Binder design against a Mucilaginibacter YEATS family protein

The target is a YEATS family protein, or possibly one domain of it, from an unclassified Mucilaginibacter. Every structure and binding change here is a computer prediction, not an experimental observation.

Target sequence: MKIVSILFLLLLTLPECWGQSQPGHFDNEYKEYSTNRTDYKSWKVFVIGNPQFIKSIKQIDYTLDGTYGQQHIVVINNGDNPFFTMCNKGWGEIYIKIRISYNNGLADTFESYRVDLTSPNKRNVNLICNDR

Starting design: MKFKDLSEKEQQRLAEKNVLELLNTPPSERVKVFLEMVRRYKDVDLVEEVMKVYLRMTGHKGFSNAQIREMAREQMKMLEEEEARQ

Predicted structure:
Amino acid sequence: MKIVSILFLLLLTLPECWGQSQPGHFDNEYKEYSTNRTDYKSWKVFVIGNPQFIKSIKQIDYTLDGTYGQQHIVVINNGDNPFFTMCNKGWGEIYIKIRISYNNGLADTFESYRVDLTSPNKRNVNLICNDR
Amino acid sequence: MKFKDLSEKEQQRLAEKNVLELLNTPPSERVKVFLEMVRRYKDVDLVEEVMKVYLRMTGHKGFSNAQIREMAREQMKMLEEEEARQ
Repeated sequence: MKIVSILFLLLLTLPECWGQSQPGHFDNEYKEYSTNRTDYKSWKVFVIGNPQFIKSIKQIDYTLDGTYGQQHIVVINNGDNPFFTMCNKGWGEIYIKIRISYNNGLADTFESYRVDLTSPNKRNVNLICNDR
Repeated sequence: MKFKDLSEKEQQRLAEKNVLELLNTPPSERVKVFLEMVRRYKDVDLVEEVMKVYLRMTGHKGFSNAQIREMAREQMKMLEEEEARQ
């Protein structure tokens, strides 16, 4: 059946779908951390947006709240991680404070991101993360 | 080398490189660039991951993981049929 593949090819010709309700500059995926505990998740957060925006980023500082030990994770623009992916684990309500620093000295921007560990469309059983 | 034989870091890097190339391509040329990637690598697992990342990066939602896997499998069948005609 080739109908589904043709649909993807048609989607390649369409403009990006960010015009009406863009969720900001971040998205996430998750999977169950182990087969024994379905509420504890492995997850990753990453940048979404056009390539010019992504290339303008010097680094991203991710700060998890104090419930998770006040983790502060810095991802720099060095070519190895072009979408600034940060992997972590947890359960329940997870909020990330985000600082985006730009090349050329533009002012930093700040966002807050709520990690979605429940929606089926963010679940990825084949989630790929670095081993750290 | 098969995509699944790469480390997770290498898998992420290769998939993201190909998605970034598509995003840097005008929409009118993306089918050509995508099909060139399919012919170059001939790897259903890479194609599936590129499709996943592309759809998420571009905001085209509503596709299950099973649907994306089927899209990748169908694309590989189309490549095989095309090559058999040559």

The binder has 86 residues and four helices. Helix 1 lies against the target's loop from D80 to F83. Helices 2, 3 and 4 surround the target's greasy N-terminal helix, which carries V4, F8, L9 and L12, while helix 3 also reaches the target's strand residues E29 and F46. Each step alters the incumbent, the best design so far, and is compared with it. Residues belong to the binder unless marked as the target's.

Problem 1. K9 rests against target N130, and M51 against target F8. In which direction, if any, do K9->F and M51->F move predicted binding?

Solution. Downward, so the incumbent stays. The model cannot place the variant reliably. Either ring might be too bulky for its site, but the two effects cannot be separated.

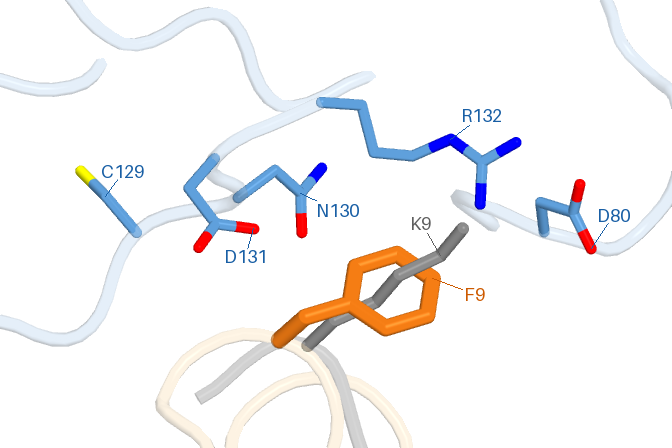
K9->F near target C129, N130 and D131, with the old side chain gray, the new one orange and target residues blue. These views use one predicted model apiece and draw its polar contacts as dashes; the text goes by what most predictions agree on, which may be fewer bonds.

Problem 2. E8 grazes target I128 and C129, R13 forms a salt bridge with target D80, and E16 lies on target P82 and F83. Is a variant with E8->G, R13->T and E16->K worth pursuing?

Solution. No, it is predicted to bind worse, and its placement is uncertain. Threonine cannot replace the salt bridge and glycine tends to loosen helices, though any of the changes could be responsible.

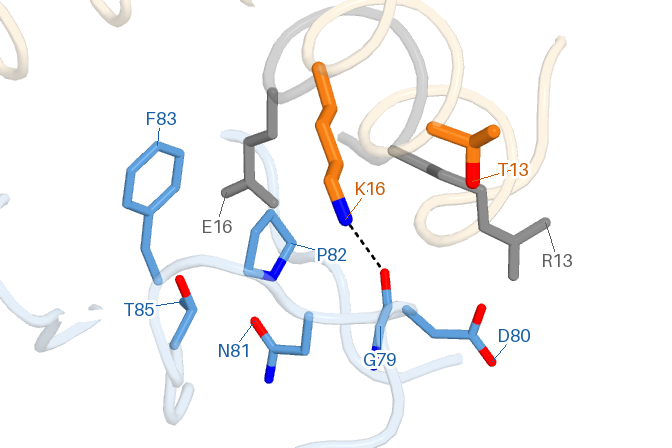
E16->K and R13->T beside target D80, P82 and F83.

Problem 3. M51, in helix 3, presses against target F8. Does M51->Q leave affinity intact?

Solution. Yes, predicted affinity is about the same, and the incumbent stays. Glutamine still meets target F8, suggesting that a flexible chain of similar length suffices. Elsewhere, M57 and T58 lose backbone hydrogen bonds to target W18 and C17.

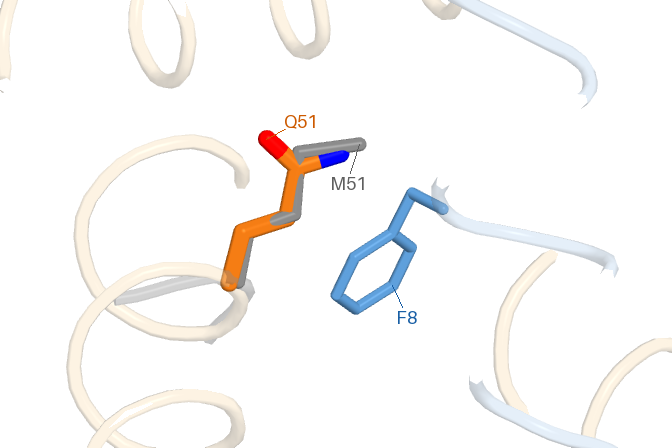
M51->Q next to target F8.

Problem 4. Q67, in helix 4, only brushes target V4. Does Q67->E make this a weaker binder?

Solution. No, computed binding is essentially unchanged, and the change is not kept. Glutamate brushes the same valine, probably too far out for its charge to matter.

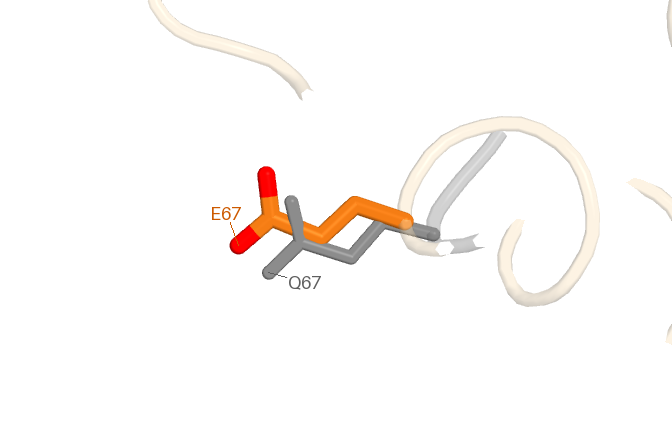
Q67->E, with no target residue near enough to be drawn.

Problem 5. N24, in helix 1, makes glancing contact with target P51 and K55. Is binding better after N24->S, or not?

Solution. Much better, by prediction, and this becomes the incumbent. Serine hydrogen-bonds to target K55, and K61 gains a salt bridge with target D27. The smaller side chain may let the binder settle more snugly. The backbone bonds lost in step 3 vanish here too, so they appear dispensable.

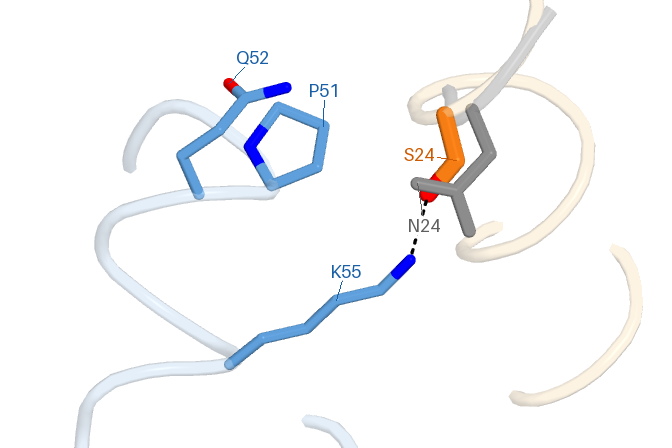
N24->S near target P51, Q52 and K55.

Problem 6. R13 pairs with target D80, F63 sits in a loop against target L7 and L11, and E74 skims target K2 and S5. Would you expect R13->H, F63->N and E74->Q to destabilise the complex?

Solution. Yes, the model finds it less stable, and the changes are dropped. H13 trades the salt bridge for a hydrogen bond to the backbone of target G79, and N63 hardly reaches the leucines. Q74 bonds to the backbone of target M1 and S5. The lost charge pair and aromatic packing plausibly outweigh these gains.

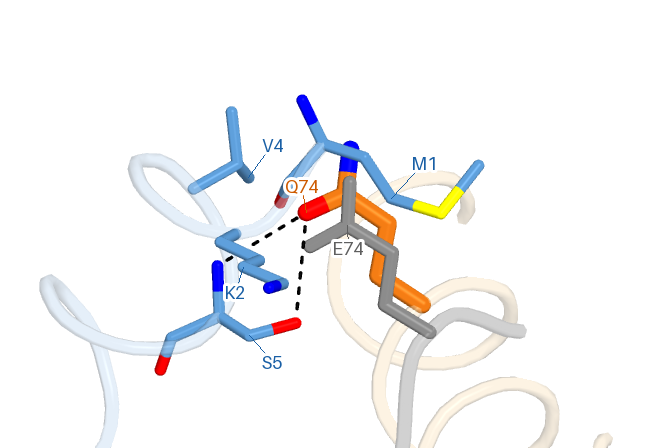
E74->Q beside target M1, K2, V4 and S5.

Problem 7. M57, in helix 3, nestles among target F46, I48 and F83. Which way, if at all, does M57->I shift binding?

Solution. Sharply downward in the prediction. Isoleucine keeps both phenylalanines but loses target I48. Being hydrophobic is apparently not enough: this site seems to need methionine's unbranched reach. M57 stays.

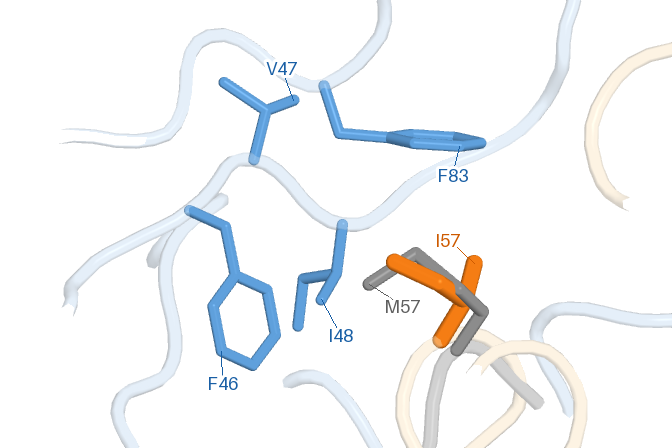
M57->I among target F46, I48 and F83.

Problem 8. L20, in helix 1, contacts target K55 and F83. K52 grazes target N124 and N126, while K61 pairs with target D27 but lies near the positive target K122. Are L20->M, K52->R and K61->T worth pursuing together?

Solution. Yes, predicted binding improves, and all three enter the incumbent. M20 extends to target P51, I54 and P82 while keeping leucine's partners. R52 remains marginal, and T61 gives up both the salt bridge and the repulsion. Fuller packing at position 20 is an attractive explanation, but it is not tested alone.

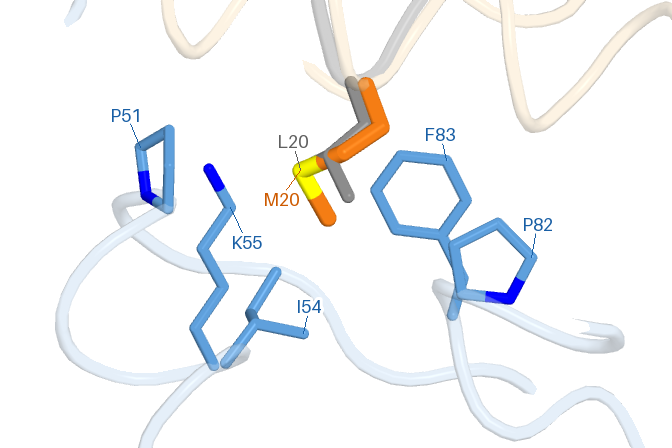
L20->M among target P51, I54, K55, P82 and F83.

Problem 9. R56, in helix 3, lies on target F46 and forms a salt bridge with target E29. Does affinity survive R56->E intact?

Solution. No, predicted affinity drops steeply, so R56 stays. Glutamate keeps the packing but puts a negative charge beside target E29, probably turning attraction into repulsion. R52 picks up a salt bridge with that residue, evidently without making up the loss.

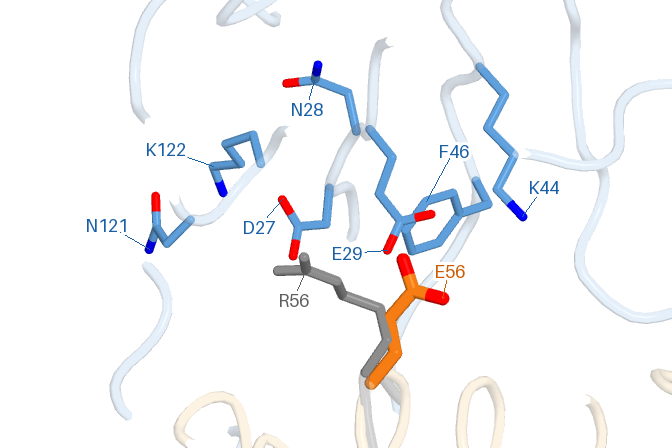
R56->E near target D27, E29 and F46.

Problem 10. N65, in helix 4, lightly touches target N124, V125 and N126. Does N65->D weaken the binder?

Solution. No, modelled binding is about level, and the incumbent stands. Aspartate has nearly the same shape and still skims target V125 and N126, which may explain the tolerance.

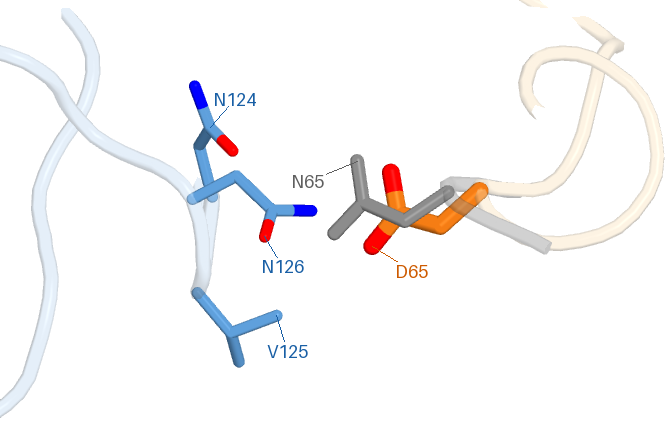
N65->D alongside target N124, V125 and N126.

Problem 11. Y54, in helix 3, covers target F8 and L12. Does Y54->V give better binding, or not?

Solution. It does not: the prediction is worse, and Y54 stays. Valine reaches only target F8, and V31 also loses touch with target L12. The large ring seems necessary to fill the space against this helix.

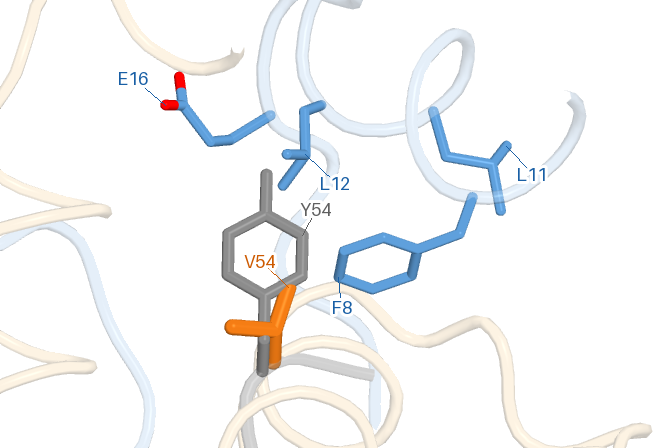
Y54->V facing target F8, L11 and L12.

Problem 12. The binder's E16 lies on target P82 and F83 and hydrogen-bonds to target T85, while M51 meets target F8. Should E16->P with M51->Q destabilise the complex?

Solution. No, it is predicted to be more stable, and both changes join the incumbent. P16 and Q51 retain the packing, though the hydrogen bond goes. Q12 shifts onto target I128 and C129, and E48 bonds to target N126. M51->Q was neutral in an earlier design, which hints that proline helps, perhaps by reshaping helix 1, but does not prove it.

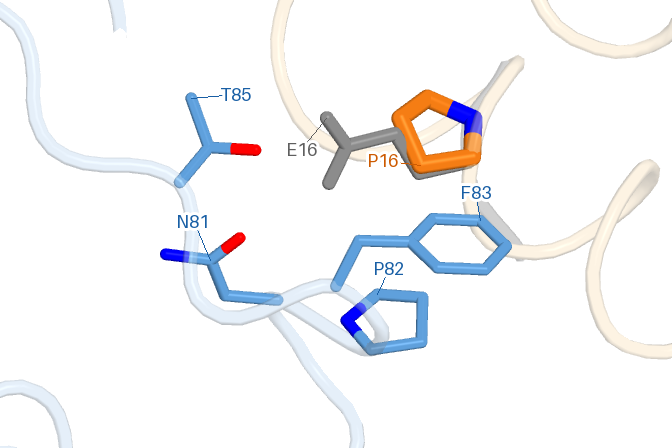
E16->P near target P82, F83 and T85.

Problem 13. E8 brushes target C129 and N130, and E49 brushes target K44 and I128. E74 now hydrogen-bonds to the backbone of target I3, V4 and S5. How, if at all, does binding move with E8->L, E49->M and E74->G?

Solution. Far downward by prediction, with no dependable arrangement of the complex. Glycine cannot cap the start of the target's helix as glutamate does, a plausible cause, although the other changes may contribute.

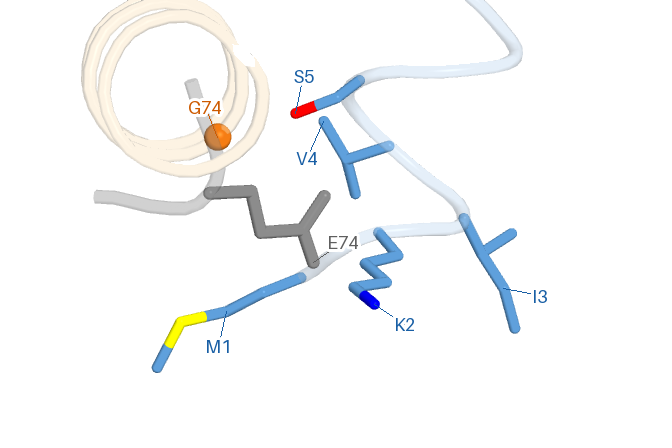
E74->G beside target M1 through S5.

Problem 14. R13 pairs with target D80, Y54 covers target F8 and L12, and both Y54 and T58 contact target E16. Is the combination R13->H, Y54->V and T58->Y worth pursuing?

Solution. No, it is expected to bind far worse, and the model cannot settle on a placement. Y54->V was already unfavorable alone; losing the salt bridge and adding bulk at position 58 may compound that.

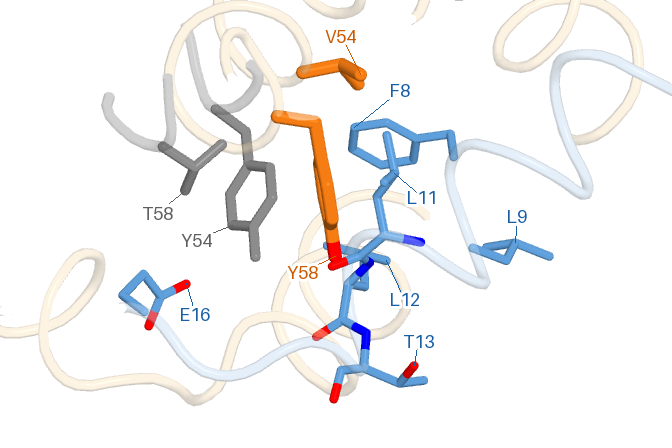
Y54->V and T58->Y laid onto the earlier design's pose, near target F8, L12 and E16.

Problem 15. Q11, in helix 1, rests on target I128, and the loop residue T61 grazes target N121. Do Q11->I and T61->Y preserve affinity?

Solution. No, computed affinity drops, and neither is kept. I11 finds no lasting partner, F3 also leaves target I128, and Y61 merely skims target D27, I48 and N121. The added hydrophobic surface seems to go largely unburied.

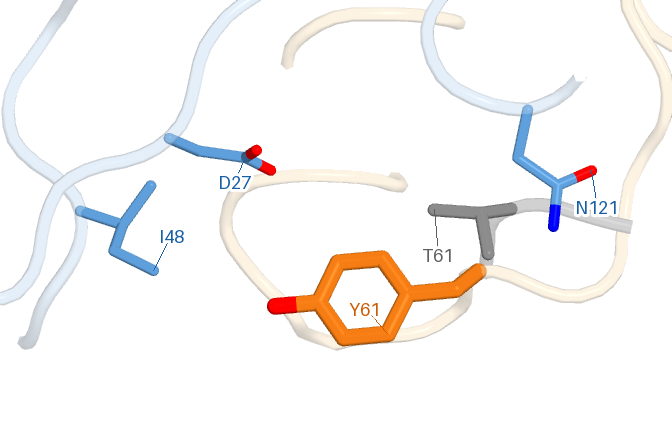
T61->Y near target D27, I48 and N121.

Problem 16. E8 lightly touches target C129 and N130, and L55, in helix 3, leans on target F8. Do E8->L and L55->E make a weaker binder?

Solution. Yes, much weaker in the model, which yields no trustworthy complex. Burying a charge against target F8 would be costly. However, E8->L also appeared in step 13, so it cannot be cleared.

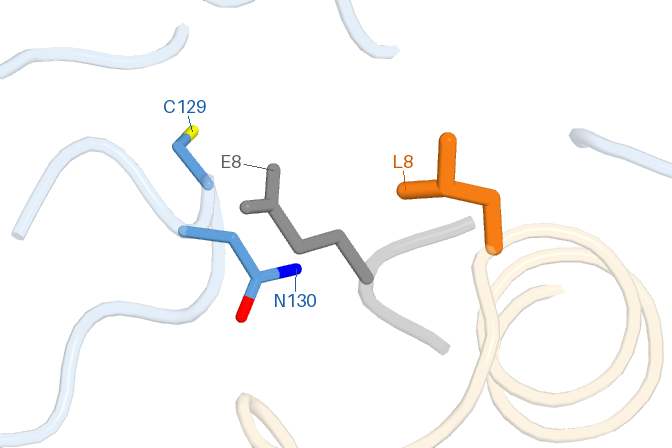
E8->L laid onto the earlier design's pose, near target C129 and N130.

Problem 17. N65 now sits against target V125. Is binding better after N65->V, or not?

Solution. It is predicted to be far worse, with no reliable placement, so N65 stays. Since aspartate was tolerated, the position may prefer a small polar group to a branched greasy one. The contacts alone do not explain so large a loss.

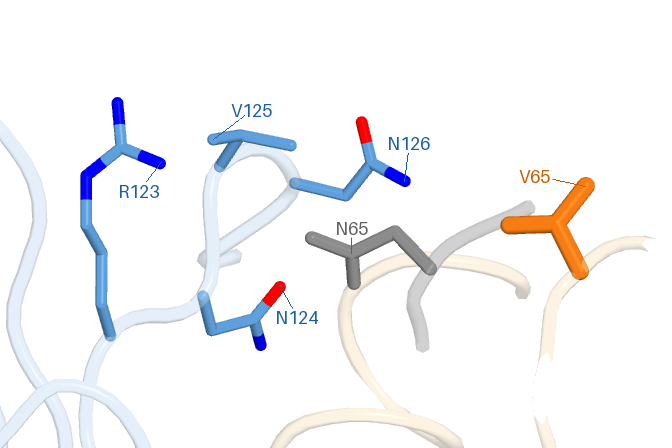
N65->V laid onto the earlier design's pose, beside target R123 through N126.

Problem 18. P16 rests on target P82 and F83, and M57 on target F46, I48 and F83. Would you expect P16->E and M57->N to destabilise the complex?

Solution. Yes, predicted stability falls, and both are discarded. The restored glutamate regains its bond to target T85, but N57 holds only target F83. Asparagine is probably too short and polar, though undoing the proline may also cost something.

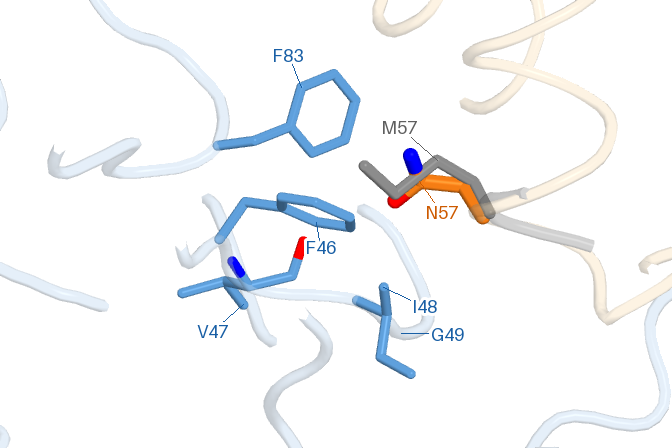
M57->N among target F46, I48 and F83.

Problem 19. M57 spans target F46, I48 and F83. In which direction, if any, does M57->R move binding?

Solution. Steeply downward, by prediction, so the incumbent stays. Arginine touches the phenylalanines but misses target I48 and brings its charge near target K44. Every replacement tried here loses target I48, suggesting that both methionine's shape and its nonpolar character matter.

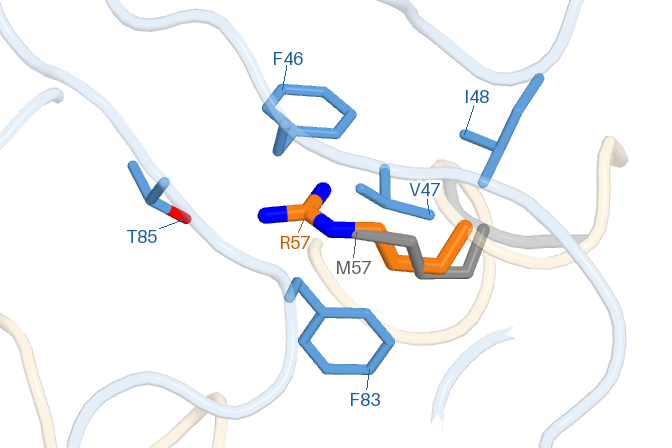
M57->R among target F46, I48 and F83.

The best design overall is the incumbent from step 12, carrying E16->P, L20->M, N24->S, M51->Q, K52->R and K61->T. Its interface is modelled with confidence, and it is predicted to bind far better than the start.

Final design: MKFKDLSEKEQQRLAPKNVMELLSTPPSERVKVFLEMVRRYKDVDLVEEVQRVYLRMTGHTGFSNAQIREMAREQMKMLEEEEARQ

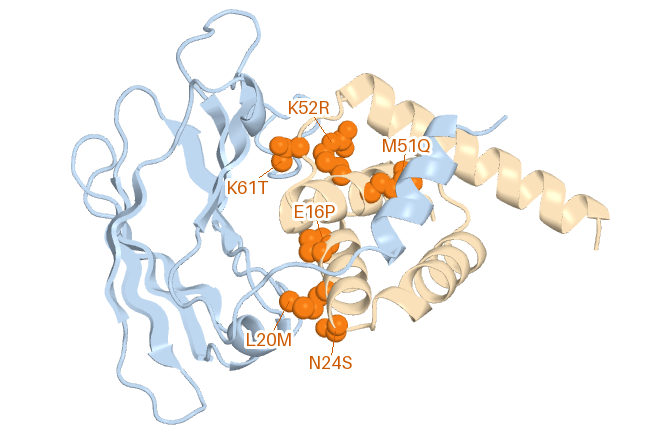
The final complex, with the target pale blue, the binder pale orange and side chains that differ from the start as orange spheres.

The predictions favor a binder that covers two hydrophobic areas of this target. The patch of target F46, I48 and F83 calls for methionine at position 57. The target helix bearing F8 and L12 calls for a large aromatic at 54, backed by nonpolar F34, L55 and F63, while 51 accepts methionine or glutamine. Around these areas, the clearest preferences are serine at 24 for target K55 and arginine at 56 for target E29.

With less certainty, because they were changed only in combinations, the predictions also favor M20 and P16 against target P82 and F83, R13 opposite target D80, and E74 at the start of the target's helix. They argue against branched or charged replacements at 57, shrinking 54, an acid at 56 and valine at 65. Greasy substitutions at the rim bring no predicted gain in any variant tried.